The target is the terminase small subunit from Pseudomonadota: MSKPKISLNKLGEYLDATPSRRRRIIQDQQNPEPFITTRYQDARECIINFIAGGMIDDANLLESAQELRENHYSTPFVQQDKRASAEAMEQFLDIADNIDIDGLRVERIDKTQSSIMEVAGVDVSIRPDAILKDEETGQIKGAIKLHFSKTHPLNEKSAGYVATTLKVYLENGNKESTIDPKKCYLIDIPTAKATTASKAHKKKMNDVEAACEEIDARWKKEEA

The starting design is a 63-residue minibinder: MKRFFRDFSEEEREEIVRAFVKYVLKSPDFDYGKSEEELIAEVEQGAASNSEYFAVMLDFIEA

Predicted structure:
Amino acid sequence: MSKPKISLNKLGEYLDATPSRRRRIIQDQQNPEPFITTRYQDARECIINFIAGGMIDDANLLESAQELRENHYSTPFVQQDKRASAEAMEQFLDIADNIDIDGLRVERIDKTQSSIMEVAGVDVSIRPDAILKDEETGQIKGAIKLHFSKTHPLNEKSAGYVATTLKVYLENGNKESTIDPKKCYLIDIPTAKATTASKAHKKKMNDVEAACEEIDARWKKEEA
Amino acid sequence: MKRFFRDFSEEEREEIVRAFVKYVLKSPDFDYGKSEEELIAEVEQGAASNSEYFAVMLDFIEA
């Protein structure tokens, strides 16, 4: 019996999904594709660097996007990924004004390290893309989580659950810091929306816990 | 020409697989459901059994 697991963004999708979609999400988590691929690595790197630079050098971000579009890559898969990254970078400029990092330093995260929050027996992978720290005190104030999927975008409700869970994760790991809900971002690139965490998180986290109870129960049933 | 995973030395195969796993783990939307060890095993199996997959792997890590 494997441990129930879900990524934070997939949990957000699950919370607003139909029963049939929820079953498929669990099945996909249990039986991932045998050939692992990845997308949007260039977009993540360039977007976080742009944010870290104060979101003022639009020309540099656009030049990087054009370079990805113009470079030659050997396989259609990689060519498509580079073009998708370029598009995401260009789309991010429509969001940038909605992100407030004034007085904050952006710290990149080594995503090879574990960032698990256990909820009702389910391991939820948080994996923030950056941490936001107060420039003067160095205290953690928030984080940024990016979402790139065009086929499964996060609507406002789902994004709210993601951002709020991200806030709670940071609070649990940083008891001496005061986490600012307005600095806990889920950024949905395809829809050009930035969503922040709820200040009063109890209702949302009760919903998350109930969803994880359901995931745990279904996980055991689907493996049987 | 080294088109196939089996054409590389054991040391080279390990380096290629680990480079690609490191690249994959940095992805913002990567499915967390696997440990690094599980990823290494699955990527190695994919590379060994599917030459198109291996070509994509090389293209990512050489780019």
């Amino acid at each position: 019996m494997s441990k129930p697991k879900i990524s934070l963004n997939k949990l957000g999708e699950y919370l607003d999904a139909t029963p049939s979609r929820r079953r498929r999400i669990i099945q996909d988590q249990q039986n991932p594709e045998p050939f692992i691929t990845t997308r949007y690595q260039d977009a993540r790197e360039c977007i976080i660097n742009f944010i870290a630079g104060g979101m003022i050098d639009d020309a540099n971000l656009l030049e990087s996007a054009q370079e990805l579009r113009e470079n030659h890559y050997s396989t259609p898969f990689v060519q498509q990924d580079k073009r998708a990254s370029a598009e995401a970078m260009e789309q991010f400029l429509d969001i940038a004004d909605n992100i407030d990092i004034d007085g904050l330093r952006v710290e990149r995260i080594d995503k090879t390290q574990s960032s698990i929050m256990e909820v009702a027996g389910v391991d939820v992978s948080i994996r923030p893309d950056a941490i936001l720290k107060d420039e003067e005190t160095g205290q953690i104030k928030g984080a940024i989580k990016l979402h790139f999927s065009k086929t499964h975008p996060l609507n406002e409700k789902s994004a709210g659950y993601v951002a709020t869970t991200l806030k709670v994760y940071l609070e649990n790991g940083n008891k001496e810091s005061t986490i600012d809900p307005k600095k806990c971002y889920l950024i949905d690139i395809p829809t050009a929306k930035a969503t922040t965490a709820s200040k009063a998180h109890k209702k949302k986290m009760n919903d998350v816990e109930a969803a994880c109870e359901e995931i745990d129960a279904r996980w055991k049933k689907e493996e049987a | 020409m080294k088109r196939f995973f089996r054409d590389f030395s054991e040391e080279e195969r390990e380096e290629i697989v680990r480079a690609f796993v490191k690249y994959v783990l940095k992805s913002p939307d990567f499915d967390y459901g696997k440990s690094e060890e599980e990823l290494i095993a699955e990527v190695e199996q994919g590379a060994a059994s599917n030459s198109e997959y291996f070509a994509v792997m090389l293209d990512f890590i050489e780019a």

The site centers on a target loop running from Pro32 to Arg39, which includes the hydrophobic Phe35 and Ile36. It extends to a polar region containing Lys5, Arg44, Ser125 and Arg127, and to a patch spanning Tyr73 to Lys82. The binder meets it mainly with helices 1 and 3 and the loop after helix 1. All structures and outcomes here are computed predictions, and no binding was measured. Each step mutates the baseline, meaning the best design so far.

## Step 1: Positions 33 and 50

Q: Binder Gly33 grazes target Lys5, and binder Asn50 rests against target Phe35. What does Gly33Phe/Asn50Asp do at these loop positions?

A: The pair is computed to be favorable and becomes the baseline. Phe33 lies against target Lys5 and Ser125, Asp50 has no lasting contact, and the binder shifts, exchanging some hydrogen bonds. The ring plausibly covers surface that glycine leaves bare, though either mutation could be responsible.

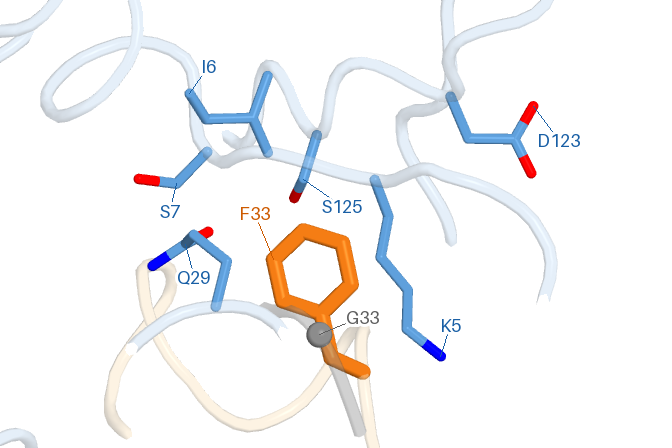
Gly33Phe, with the old residue in gray, the new one in orange, and target residues including Lys5 and Ser125 in blue. Dashes in these pictures mark polar contacts in a single prediction; the text goes by what most predictions agree on, which may be fewer bonds.

## Step 2: Positions 20 and 28

Q: How does Phe20Glu/Pro28Leu fare? In the binder, helix 1 Phe20 touches target Phe35, and loop Pro28 meets target Arg44 and Arg127.

A: It is computed to be strongly unfavorable and is dropped. The binder can no longer be placed reliably. Trading an aromatic contact for a charge, loosening the loop, or both may be the cause.

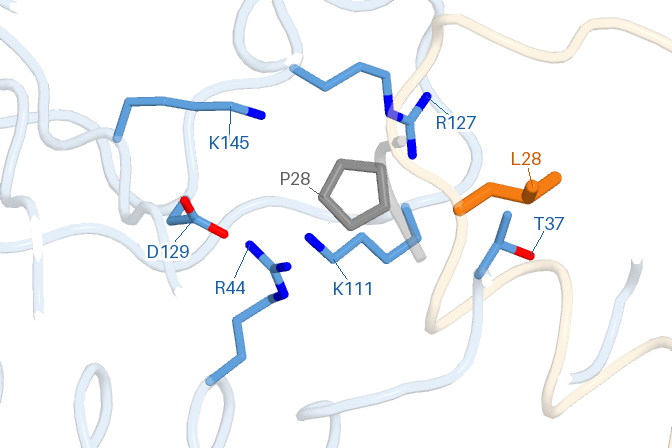
Pro28Leu, overlaid on the baseline pose near target Arg44 and Arg127.

## Step 3: Positions 31 and 33

Q: In the binder's loop, Asp31 has no consistent partner, while Phe33 contacts target Lys5 and Ser125. What follows from Asp31Ser/Phe33Trp?

A: The change is computed to be unfavorable, so the baseline stays. With the pose uncertain, contacts cannot explain the result.

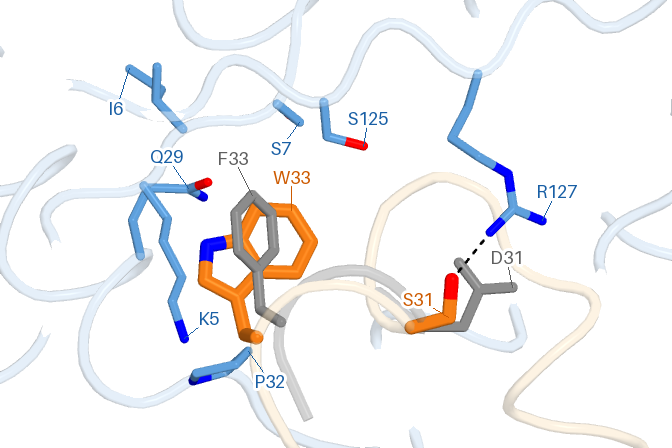
Asp31Ser/Phe33Trp with target Lys5, Ser125 and Arg127.

## Step 4: Positions 42 and 60

Q: Binder Glu42, in helix 2, makes no stable contact, and Phe60, in helix 3, leans on target Phe77 and Val78. What about Glu42Lys/Phe60Tyr?

A: Computed to be favorable, the pair is carried forward. Lys42 reaches target Pro34. Tyr60 retains the ring's contacts and adds hydrogen bonds to target Thr38 and Asp81. Tyrosine seems suited to this hydrophobic patch with its polar rim, although its share is not isolated.

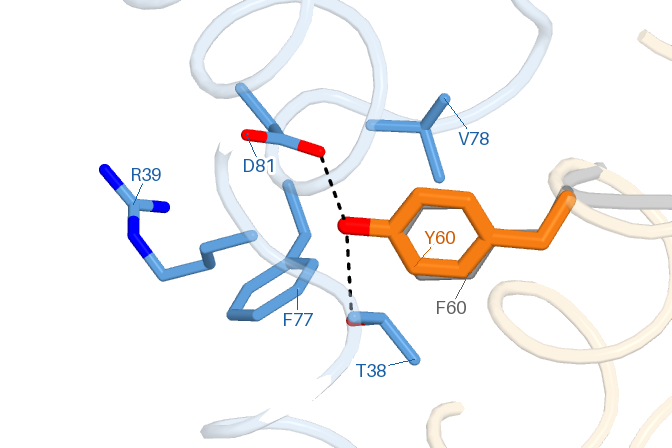
Phe60Tyr among target Thr38, Phe77, Val78 and Asp81.

## Step 5: Positions 26 and 28

Q: Binder Lys26, ending helix 1, touches target Lys111, and binder Pro28 sits against target Arg44 and Arg127. What is the effect of Lys26Asp/Pro28Trp?

A: The result is computed to be unfavorable, and neither mutation is kept. Asp26 only skims the target. Trp28 forms a backbone hydrogen bond to target Arg127 but loses proline's packing. As in step 2, a compact, rigid residue may fit this loop better.

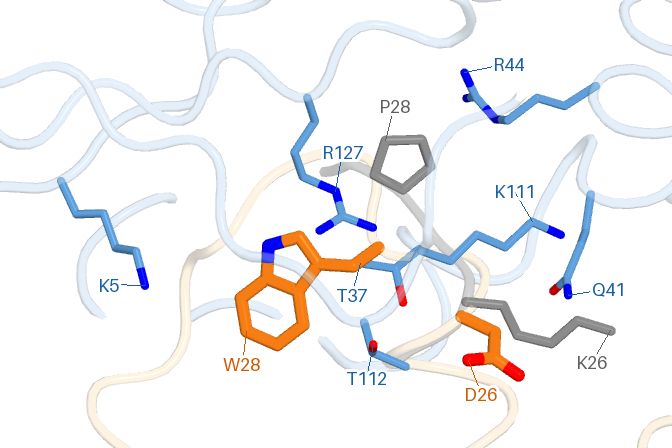
Lys26Asp/Pro28Trp near target Arg44, Lys111 and Arg127.

## Step 6: Positions 23, 27, 56 and 63

Q: Binder Tyr23 in helix 1 contacts target Thr38 and Gln41, and loop Ser27 bonds to the backbone of target Thr37. Binder Val56 in helix 3 meets target Phe35, Thr75 and Phe77, and terminal Ala63 touches target Tyr73. How does Tyr23Leu/Ser27Asn/Val56Ile/Ala63Ser compare?

A: The set is computed to be favorable, and all four join the baseline. Asn27 adds hydrogen bonds to target Arg44 and, through its backbone, Arg127. Ser63 gains one to target Lys82. Ile56 keeps valine's partners, while Leu23 retains only a backbone bond to target Gln41. The added bonds to basic residues may explain the collective gain.

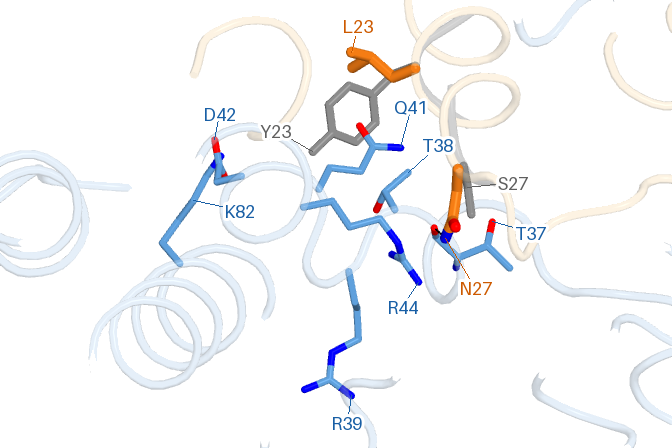
Tyr23Leu/Ser27Asn with target Thr37, Gln41 and Arg44.

## Step 7: Positions 31 and 55

Q: Binder Asp31 now hydrogen-bonds to target Ser125 and forms a salt bridge with target Arg127. Binder Ala55, in helix 3, brushes target Thr75. What does Asp31Ser/Ala55Ser do?

A: It is computed to be highly unfavorable and is set aside. Both serines make only glancing contact, and binder Tyr60 loses its bond to target Thr38. The missing salt bridge is a likely cause, since serine is short and uncharged.

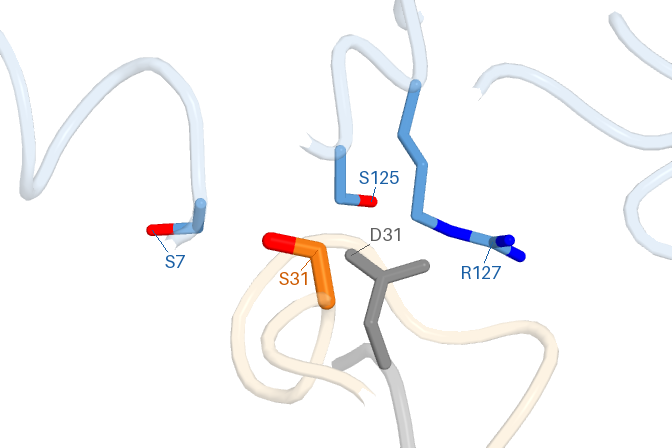
Asp31Ser beside target Ser7, Ser125 and Arg127.

## Step 8: Positions 26 and 59

Q: Binder Lys26 hardly reaches target Gln41. Binder Asp59, in helix 3, hydrogen-bonds to the backbone of target Ser74 and Thr75 and to the latter's side chain. What happens with Lys26Gly/Asp59Phe?

A: The baseline holds, as the pair is computed to be strongly unfavorable. No dependable pose emerges. Phenylalanine cannot reproduce the carboxylate's hydrogen bonds, and glycine may also weaken helix 1.

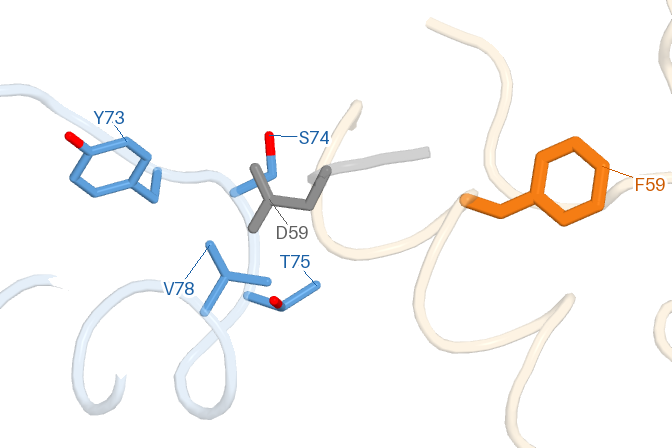
Asp59Phe, overlaid on the baseline pose near target Tyr73, Ser74 and Thr75.

## Step 9: Positions 29 and 56

Q: Binder loop residue Asp29 bonds to target Asn9 and forms salt bridges with target Arg44 and Lys145. Binder Ile56 nestles against target Phe35, Thr75 and Phe77. How does Asp29Ser/Ile56Tyr fare?

A: This variant is computed to be very unfavorable and is discarded. Ser29 manages only a hydrogen bond to target Arg44, and Tyr56 trades target Phe35 and Thr75 for Thr37, Thr38 and Val78. Lost charge pairing and extra bulk could both contribute.

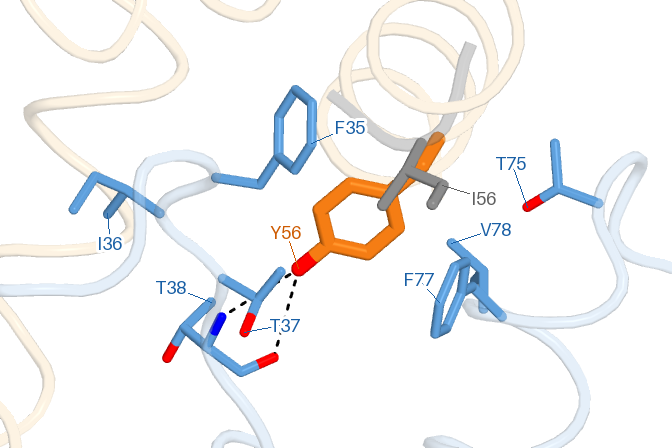
Ile56Tyr among target Phe35, Thr38, Thr75 and Phe77.

## Step 10: Positions 32 and 33

Q: In the binder's loop, Tyr32 rests on target Pro32, and Phe33 on target Lys5. What comes of Tyr32Phe/Phe33Leu?

A: The pair is computed to be unfavorable and is not retained. Both contacts persist, and Leu33 also reaches target Trp219, so the contacts offer no clear explanation.

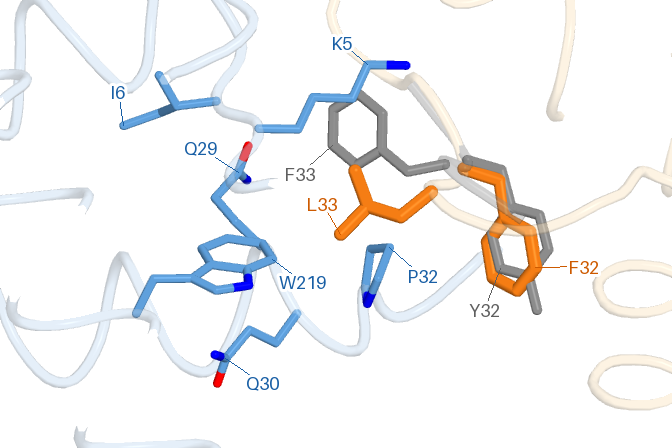
Tyr32Phe/Phe33Leu with target Lys5, Pro32 and Trp219.

## Step 11: Positions 29 and 42

Q: Binder Asp29 pairs with target Arg44 and Lys145, while binder Lys42 bonds to target Asn31 and touches target Pro34. What does Asp29Gln/Lys42Gln do?

A: Removing both charges is computed to be strongly unfavorable, leaving the baseline unchanged. The binder's placement becomes uncertain. Together with step 9, this suggests that position 29 benefits from a negative charge, though neither step tests it alone.

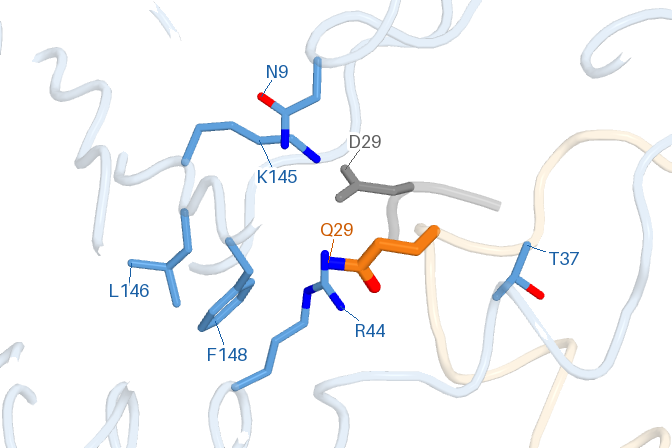
Asp29Gln, overlaid on the baseline pose near target Asn9, Arg44 and Lys145.

## Step 12: Positions 23 and 33

Q: Binder Leu23 bonds through its backbone to target Gln41, and binder Phe33 touches target Lys5. What about Leu23Lys/Phe33Leu?

A: It is computed to be highly unfavorable and is dropped, with no trustworthy pose. Leu33 allows a pose in step 10, so lysine may add to the harm, perhaps by bringing positive charge near a basic surface.

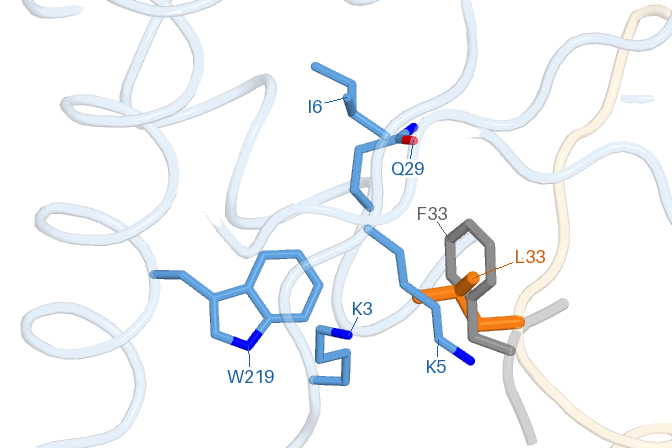
Phe33Leu, overlaid on the baseline pose near target Lys5 and Trp219.

## Step 13: Positions 31 and 33

Q: With binder Asp31 engaging target Ser125 and Arg127, and binder Phe33 against target Lys5, how does Asp31Ala/Phe33Leu compare?

A: The combination is computed to be very unfavorable, and the baseline stands. The binder has no well-defined position. Alanine can make neither of aspartate's polar interactions, which fits step 7, but losing the ring may matter too.

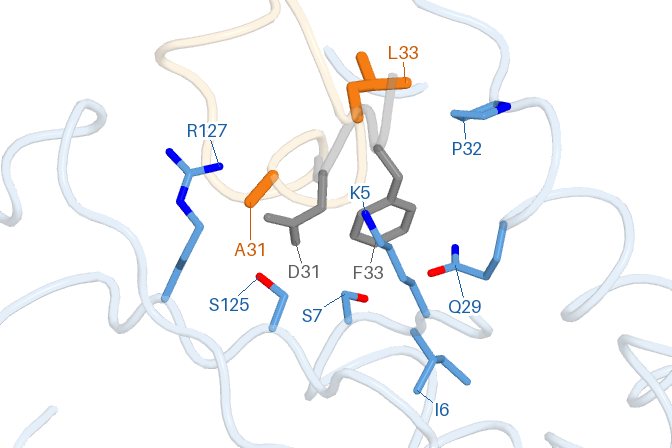
Asp31Ala/Phe33Leu, overlaid on the baseline pose near target Lys5, Ser125 and Arg127.

## Step 14: Positions 22, 23, 34 and 60

Q: Binder Lys22 in helix 1 and loop Lys34 lack regular partners. Binder Leu23 bonds to target Gln41, and binder Tyr60 to target Thr38 and Asp81. What follows from Lys22Arg/Leu23Lys/Lys34Arg/Tyr60Met?

A: The set is computed to be strongly unfavorable, so none is kept. Neither arginine engages the target, and Lys23 preserves the backbone bond. Met60 keeps much of tyrosine's packing but loses its hydrogen bonds, a plausible cost alongside the new charge at position 23.

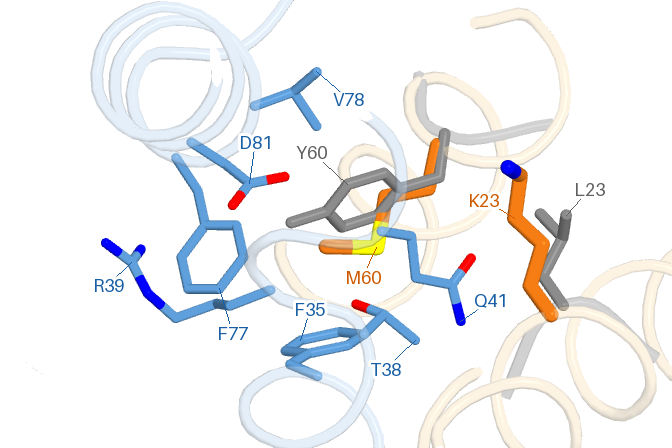
Leu23Lys/Tyr60Met with target Thr38, Gln41, Phe77 and Asp81.

## Step 15: Positions 30 and 53

Q: Binder loop residue Phe30 contacts target Pro32 and Thr37, and its backbone bonds to target Arg127. Binder Tyr53, in helix 3, lies against target Phe35. What does Phe30Ser/Tyr53Ile do?

A: Computed to be highly unfavorable, it is discarded. No reliable pose remains, possibly because one or both rings help hold the target's hydrophobic loop.

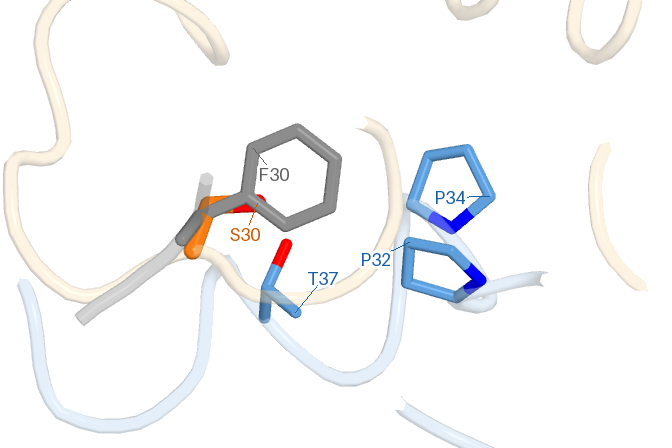
Phe30Ser, overlaid on the baseline pose near target Pro32, Pro34 and Thr37.

## Step 16: Positions 8 and 34

Q: Binder loop residues Phe8 and Lys34 have no persistent target contact. How does Phe8Tyr/Lys34Met fare?

A: The pair is computed to be favorable and is adopted. Tyr8 stays out of contact, while Met34 settles against target Pro32 and Ile36. Binder Val24 also regains target Ile36, although binder Phe20 loses its packing. Methionine's flexible, nonpolar chain probably suits this loop, but an indirect effect of Tyr8 remains possible.

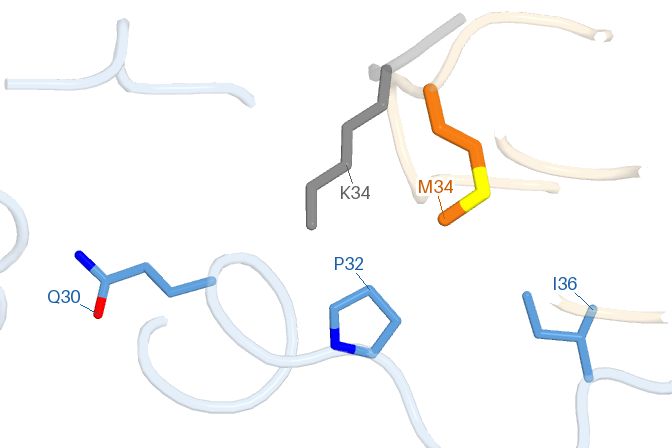
Lys34Met beside target Gln30, Pro32 and Ile36.

## What this target wants

The best design comes from step 16 and is computed to be far more favorable than the start: MKRFFRDYSEEEREEIVRAFVKLVLKNPDFDYFMSEEELIAKVEQGAASDSEYFAIMLDYIES

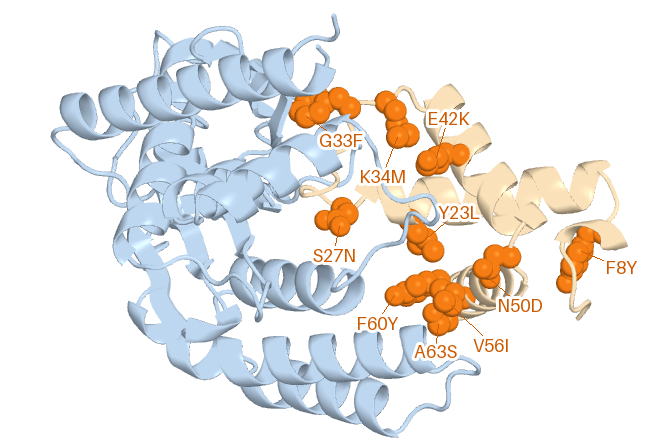
The final complex, with the target pale blue, the binder pale orange, and side chains that differ from the start as orange spheres.

This design carries the mutations of steps 1, 4, 6 and 16. Because mutations always come in groups, preferences at single positions are inferences.

Facing the target's basic region, the predictions favor a polar, acidic binder loop: Asn27 for hydrogen bonds, compact Pro28, and Asp29 pairing with target Arg44 and Lys145. They also favor keeping Asp31, although in the final pose it only rests against target Ser7.

Around target Pro32 to Ile36, they favor nonpolar surface from binder Val24, Phe30, Met34 and Tyr53, with Phe33 covering target Lys5 nearby. At target Tyr73 to Lys82, they favor a medium-sized hydrophobic residue at binder position 56 and hydrogen-bonding side chains at Asp59, Tyr60 and Ser63.

The predictions argue against removing these aspartates or the aromatic rings at binder positions 30, 53 and 60, replacing Pro28 or Phe33, putting lysine at 23, or enlarging 56 to tyrosine.